Designing a minibinder for a decapod MD-2-related protein

The binder covers a patch of strands and neighboring loops on an MD-2-related lipid-recognition domain-containing protein from Decapoda. All structures and binding outcomes described here are computed predictions, not measurements.

Target sequence: MRGFFLVLLCWAAADASTLFQDCGSVGSDVELNVEGCTMPPCQLKRGEVVDVNFKFTSSKDSTGLEIEALANIGGIEFPWVGIDTNGCHYTSCPISAGSHVDWTLPVEILNEYPAISVVVTFKLVDDSGSSQACALLPATII

Starting binder, a helical design of 76 residues: SLERLMRRYRRYFRRQLRRNPRRYFRRAARFIARYARRFGHPPPPSPDEFSNYSEEERFEYFMDYMEEFFRELRDA

A model of the two together, with the target as the first chain:
Amino acid sequence: MRGFFLVLLCWAAADASTLFQDCGSVGSDVELNVEGCTMPPCQLKRGEVVDVNFKFTSSKDSTGLEIEALANIGGIEFPWVGIDTNGCHYTSCPISAGSHVDWTLPVEILNEYPAISVVVTFKLVDDSGSSQACALLPATII
Amino acid sequence: SLERLMRRYRRYFRRQLRRNPRRYFRRAARFIARYARRFGHPPPPSPDEFSNYSEEERFEYFMDYMEEFFRELRDA
Repeated sequence: MRGFFLVLLCWAAADASTLFQDCGSVGSDVELNVEGCTMPPCQLKRGEVVDVNFKFTSSKDSTGLEIEALANIGGIEFPWVGIDTNGCHYTSCPISAGSHVDWTLPVEILNEYPAISVVVTFKLVDDSGSSQACALLPATII
Repeated sequence: SLERLMRRYRRYFRRQLRRNPRRYFRRAARFIARYARRFGHPPPPSPDEFSNYSEEERFEYFMDYMEEFFRELRDA
């Protein structure tokens, strides 16, 4: 009959993670949570600040962690300028191999941004240039 | 402000230009051609006309075009 709907309702209420496409994470157990977004495309309203959370297990020792956030528009990758790219401001550095990293960044959606749909590439890059976490996320700027 | 955003993009794209000028300008020309038609802008200079532009003139053309693109979509 419909017993599976009760199970789905329980899990849906507990699921705060954002679905994303992995793009070559070398860390493990990568989780993304974009505030207010479970199913892409994420609606990003200009003038607001959106918290972006990453969790992962690091594969390496690293003295630092840097976020790269790029939107591809017409074949040009535009850096997302509403963020602080120094991940050490948002988690403890250095990062140890095997450690669990929990990282939250406030992202300002600038009023100057065009109102378009894009795919954003988020990378958390260690000091060797490897992406510990790599996520492709469809978004619409409104 | 848009001016502040464009100053940050100018810094970023100067770094891209220094790393690989041919790739940067090829991609910039493609971007301009795609969106010039969409917004009714004059077509970009032909390859022959661009050969008469200095590197700095081509860079400034791209940056001016990008600013106008952002202004138009912001105001729509």

Each step mutates the current lead, initially the starting binder, and only a predicted improvement replaces it. Mutations are always in the binder, and target residues are identified as such.

Step 1. In helix 1, R8 rests on target V81, while Y9 lies against target F78, P79 and V81 and hydrogen-bonds to the P79 backbone. R74 in helix 4 grazes target R46, N111 and E112. How does R8→A/Y9→Q/R74→Q compare with the current lead? Result: It is predicted to bind worse. No reliable bound arrangement emerges. A polar glutamine at position 9 may suit these nonpolar partners poorly, but the three effects cannot be separated.

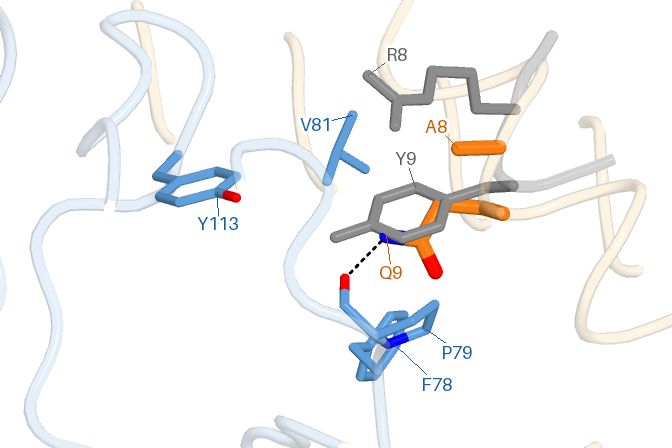
Y9→Q and R8→A near target F78, P79, V81 and Y113, with old side chains gray, new ones orange and target residues blue. Only one of the repeated predictions is pictured each time, with dashes for its possible hydrogen bonds; the text counts only contacts that most of the models share.

Step 2. R34 in helix 2 only brushes target G74. Is R34→Q an improvement? Result: No, predicted binding is about the same. Glutamine makes the same faint contact, suggesting that the positive charge adds little here.

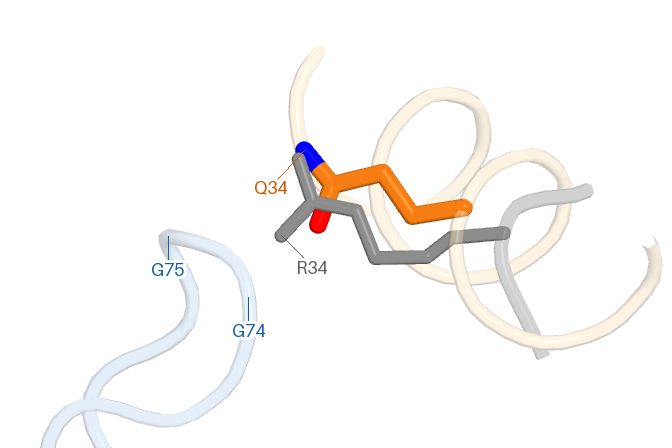
R34→Q beside target G74 and G75.

Step 3. In helix 1, R8 contacts target V81, and F13 sits against target I76 and F78. What is the expected effect of R8→H/F13→L? Result: It is expected to enhance binding and becomes the current lead. Both new residues touch the target only lightly, and F31 leaves target F78. However, Y35 and L73 now reach target I116, and F62 reaches target I76. Smaller side chains may let the other helices settle closer, though neither mutation can be credited alone.

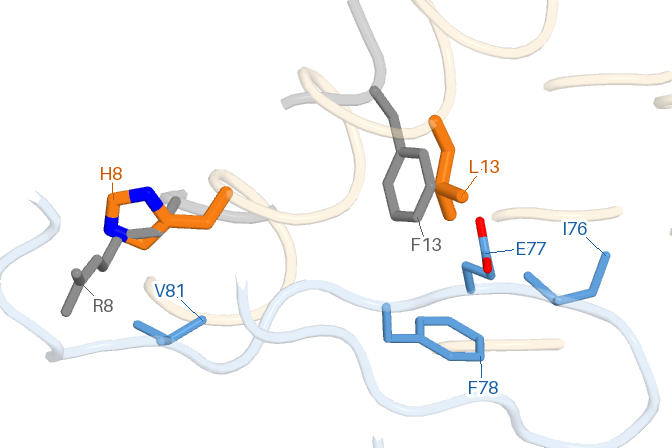
F13→L and R8→H with target I76, E77, F78 and V81.

Step 4. L5 in helix 1 nestles among target V81, E112 and Y113. Would L5→F outcompete the current lead? Result: No, it is predicted to lose by a wide margin. The binder has no dependable placement. Phenylalanine is hydrophobic like leucine, so its bulkier, flat shape is the likely problem.

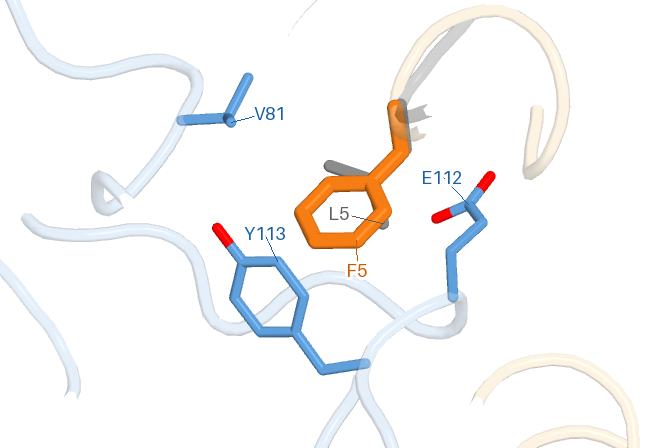
L5→F overlaid on the earlier design's pose, with target V81, E112 and Y113.

Step 5. The backbone at S1 hydrogen-bonds to target E112, which L2 just brushes, and L13 skims target I76, E77 and F78. After S1→L/L2→V/L13→Q, how does the binder compare? Result: Predicted binding is far worse, and its position is uncertain. Shortening residue 2 or putting a polar group beside the target's hydrophobic strand could each contribute.

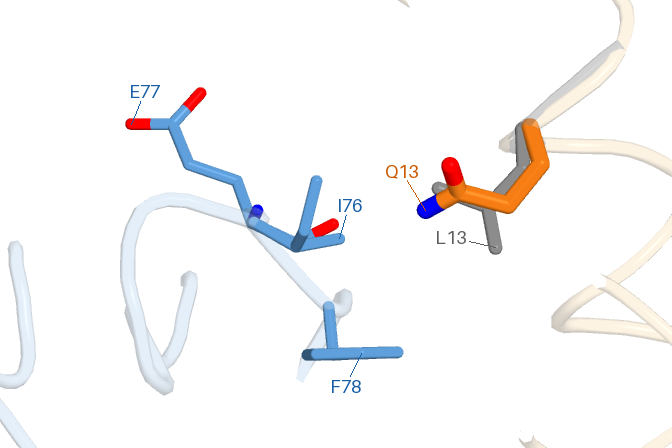
L13→Q overlaid on the earlier design's pose, with target I76, E77 and F78.

Step 6. L5 contacts target V81, E112 and Y113, F70 in helix 4 lies against target F78 and P114, and the terminal A76 grazes target R46. Does L5→Y/F70→V/A76→L improve matters? Result: No, it is a large predicted regression, with no convincing complex. Another ring at position 5 echoes step 4, and valine may also be too short to bridge the partners of F70.

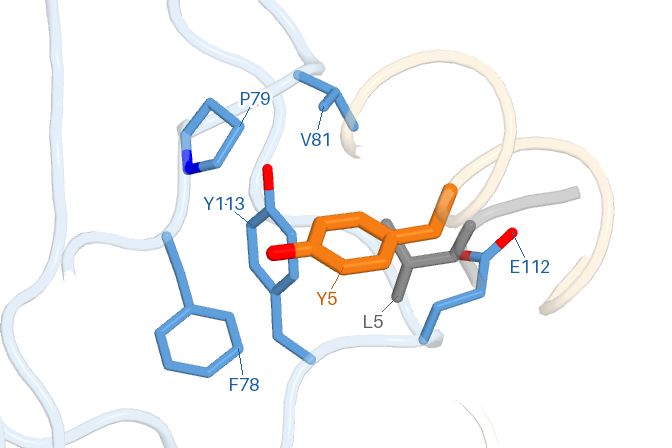
L5→Y with target F78, P79, V81, E112 and Y113.

Step 7. L2 lightly touches target E112. Y9 rests on target F78 and P79, hydrogen-bonding to the P79 backbone, and M66 in helix 4 also meets target F78. What should L2→M/Y9→I/M66→V do? Result: It is expected to enhance binding, and all three mutations are carried forward. M2 lies more fully against target E112, I9 keeps both nonpolar partners without the hydrogen bond, and V66 still contacts target F78. L13 and F31 now press on that ring too. A closer hydrophobic fit around it may explain the gain, which belongs to the set as a whole.

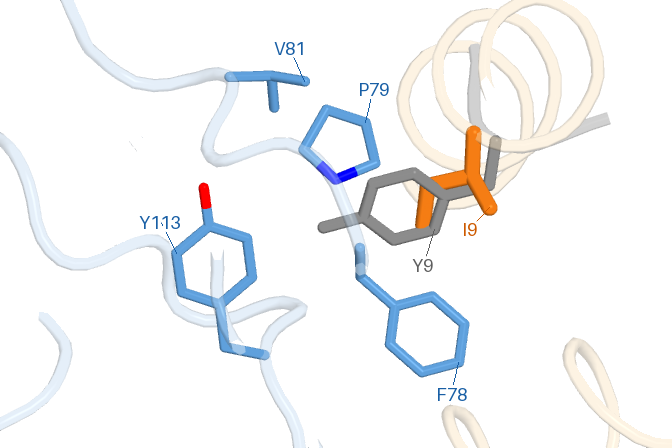
Y9→I with target F78, P79, V81 and Y113.

Step 8. L5 still sits among target V81, E112 and Y113, and R34 brushes target G74. Would L5→F/R34→A outcompete the current lead? Result: No, it is predicted to lose badly. F5 adds target L110 to its partners and I9 reaches target V81, while A34 makes no lasting contact. Y35 loses target G74 and I116, and F69 loses target P114. As step 4 implicates F5, the ring plausibly gains local contact by displacing the rest of the binder.

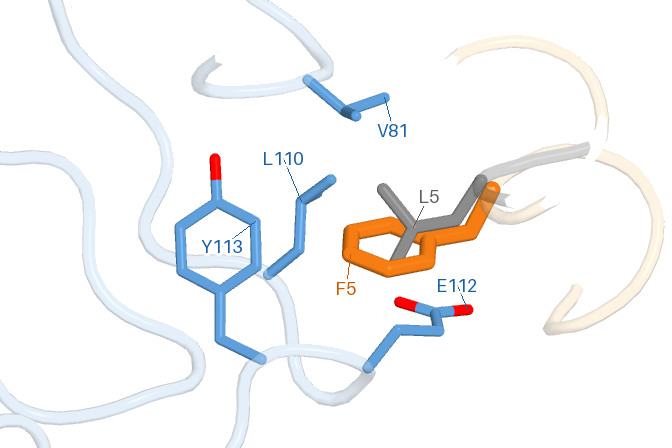
L5→F with target V81, L110, E112 and Y113.

Step 9. A76, at the binder's C-terminus, grazes target R46. How does A76→Q compare with the current lead? Result: It is predicted to bind comparably, so the lead stays. Glutamine makes no persistent target contact, which suggests that the original touch matters little.

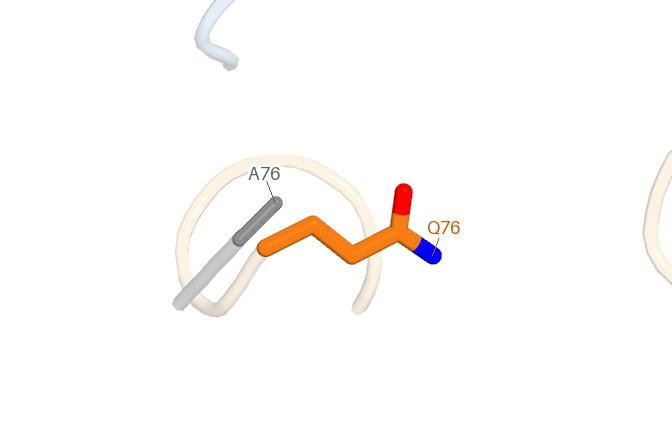
A76→Q, with no target residue near enough to be drawn.

Step 10. A28 in helix 2 skims target I76. In helix 4, F69 contacts target I73, P114 and I116, and F70 contacts target F78 and P114. Is A28→L/F69→Q/F70→Y an improvement? Result: No, it is a large predicted regression. L28 settles against target I76 and Y70 keeps its partners, but Q69 disengages. Other contacts shift: Y35 loses target I116, F62 loses target I76, and R74 approaches the like-charged target R46. Losing the hydrophobic cover of F69 is a plausible cause, though it is not tested alone.

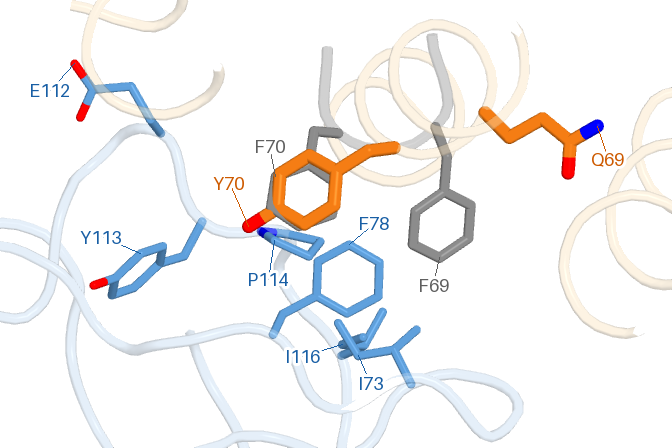
F70→Y and F69→Q with target I73, F78, E112, Y113, P114 and I116.

Step 11. L5 spans target V81, E112 and Y113. What is the expected effect of L5→N? Result: It is expected to diminish binding sharply. N5 retains only target V81, S1 and M2 both lose target E112, and Y35 loses target I116. With a polar residue and two aromatic ones all faring poorly, this site seems to need both leucine's shape and its nonpolar character.

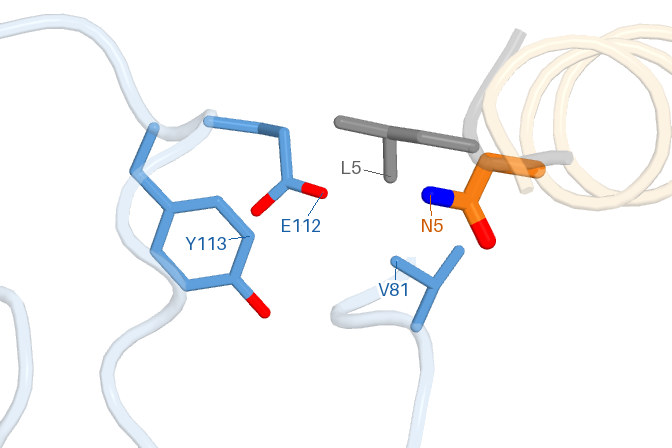
L5→N with target V81, E112 and Y113.

Step 12. S1 makes its backbone hydrogen bond to target E112, and Y35 in helix 2 covers target I73, G74 and I116. Would S1→K/Y35→T outcompete the current lead? Result: No, it is predicted to lose. K1 rests against target E112 without that bond, T35 makes no stable contact, and F31 loses target I73 and G74. Threonine is probably too short to hold helix 2 against this edge, although K1 may share the blame.

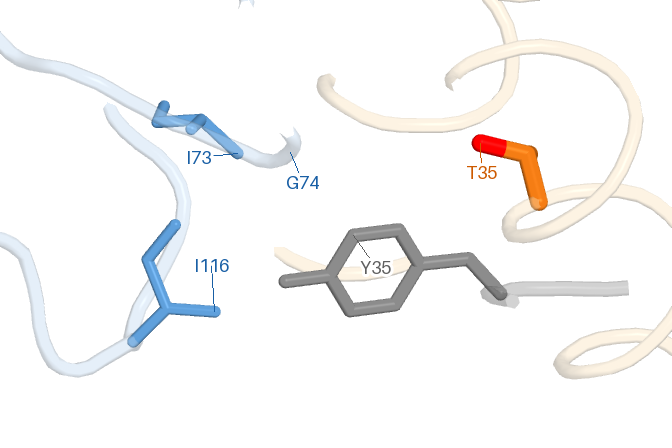
Y35→T with target I73, G74 and I116.

Step 13. Y12 in helix 1 lies on target L70 and P79, and R34 brushes target G74. R74 contacts target N111 and E112 and makes a backbone hydrogen bond with target R46. Following Y12→T/R34→E/R74→L, how does the binder compare? Result: It is predicted to bind far worse, with no trustworthy placement. Removing the ring at position 12 and the positive charge near target E112 are both possible reasons.

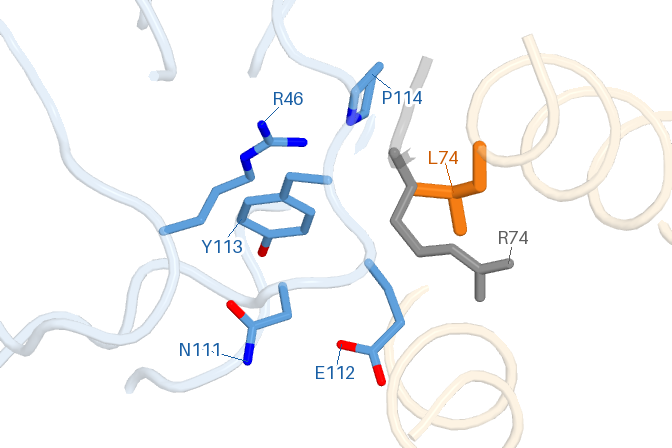
R74→L with target R46, N111, E112, Y113 and P114.

Step 14. R27 in helix 2 makes only glancing contact with target G75 and I76. Does R27→W improve binding? Result: No, it is a large predicted regression, and the binding geometry is uncertain. The faint original contacts do not explain this. A rigid, bulky ring might crowd the target's loop or disturb the binder's own helices.

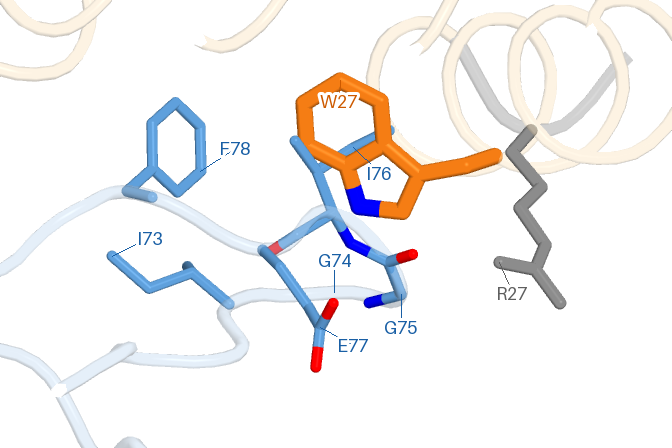
R27→W overlaid on the earlier design's pose, with target residues I73 through F78.

Step 15. M2 lies against target E112. What should M2→V do? Result: It is expected to diminish binding greatly. V2 still contacts the same residue, so the contacts offer no explanation. Valine, also present in step 5, is shorter and less favorable in a helix, which may matter here.

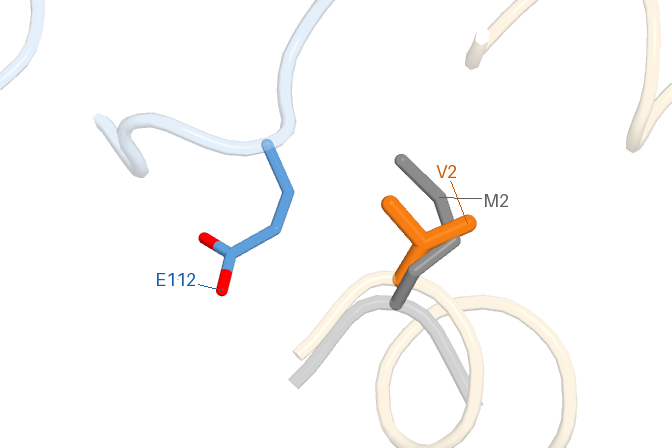
M2→V beside target E112.

Step 16. F31 in helix 2 covers target I73, G74, I76 and F78, while F70 meets target F78 and P114. L73 in helix 4 contacts target P114 and I116 and forms a backbone-to-backbone hydrogen bond with target A115. Would F31→Y/F70→L/L73→A outcompete the current lead? Result: No, it is predicted to lose heavily, with no well-defined complex. Adding a hydroxyl in nonpolar surroundings and shrinking both residues over target P114 could each be costly.

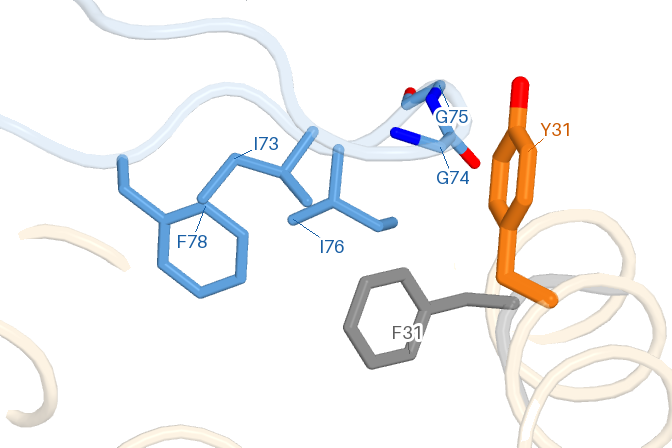
F31→Y overlaid on the earlier design's pose, with target I73, G74, G75, I76 and F78.

Step 17. Y12 rests on target L70 and P79, A28 skims target I76, and F31 covers target I73, G74, I76 and F78. How does Y12→Q/A28→R/F31→Y compare? Result: Predicted binding is far worse, and no reliable arrangement appears. All three mutations put more polar side chains against hydrophobic surface, a plausible shared cause. Tyrosine at position 31 again accompanies a loss, but is not isolated.

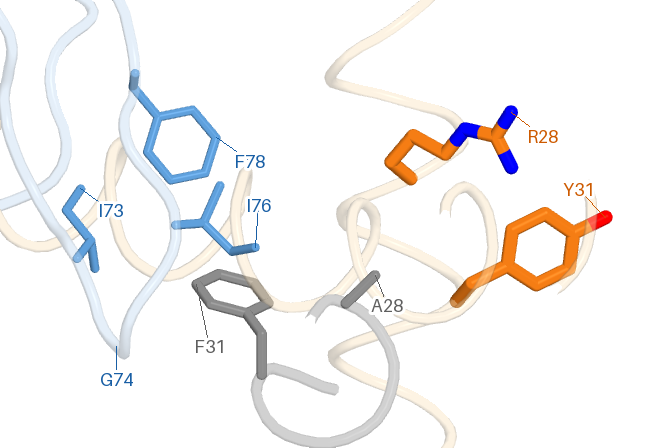
F31→Y and A28→R overlaid on the earlier design's pose, with target I73, G74, I76 and F78.

Step 18. L73 contacts target P114 and I116, and its backbone hydrogen-bonds to that of target A115. Is L73→R an improvement? Result: Yes, it is a predicted improvement and becomes the current lead. R73 keeps target P114 and the backbone bond but gives up target I116. F69 loses target P114, while Y35 gains a hydrogen bond to the backbone of target G74. Arginine's long stem can probably cover the proline while its charge stays in water, and a small shift may allow the new bond.

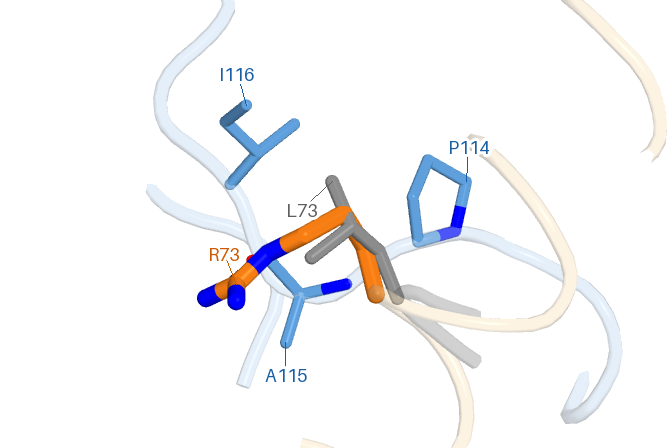
L73→R with target P114, A115 and I116.

The best design overall carries L2→M/R8→H/Y9→I/F13→L/M66→V/L73→R. It is predicted to bind far better than the starting binder, with a confidently modelled interface.

Final sequence: SMERLMRHIRRYLRRQLRRNPRRYFRRAARFIARYARRFGHPPPPSPDEFSNYSEEERFEYFMDYVEEFFRERRDA

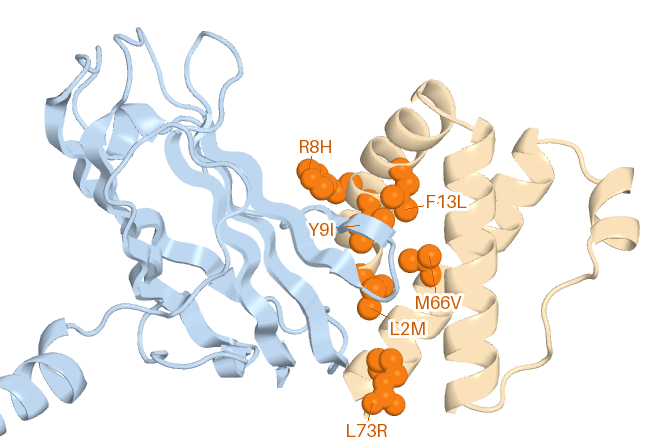
The whole final complex, with the target pale blue, the binder pale orange and side chains that differ from the start as orange spheres.

For this target, the predictions favor close hydrophobic packing around its F78 and P79. The binder supplies aliphatic side chains at positions 9, 13 and 66 and aromatic rings at 12, 31 and 70. Beside them, Y35, F62 and F69 together cover target I73, G74, I76 and I116. Most of the evidence for these positions comes from combined mutations, so it supports the pattern more firmly than any single residue.

Single mutations give clearer preferences. The models favor leucine at position 5, among target V81, E112 and Y113, and methionine over valine at position 2. At position 73, they prefer arginine to leucine, with the backbone bond to target A115 preserved. Positions 34 and 76 tolerate glutamine.

The predictions argue against aromatic or polar replacements at position 5, tryptophan at position 27 and, more tentatively, added polarity over the hydrophobic strands or shrinking Y12, Y35 or F70. The favored side chains fit their own sites while leaving the other helices seated on the target.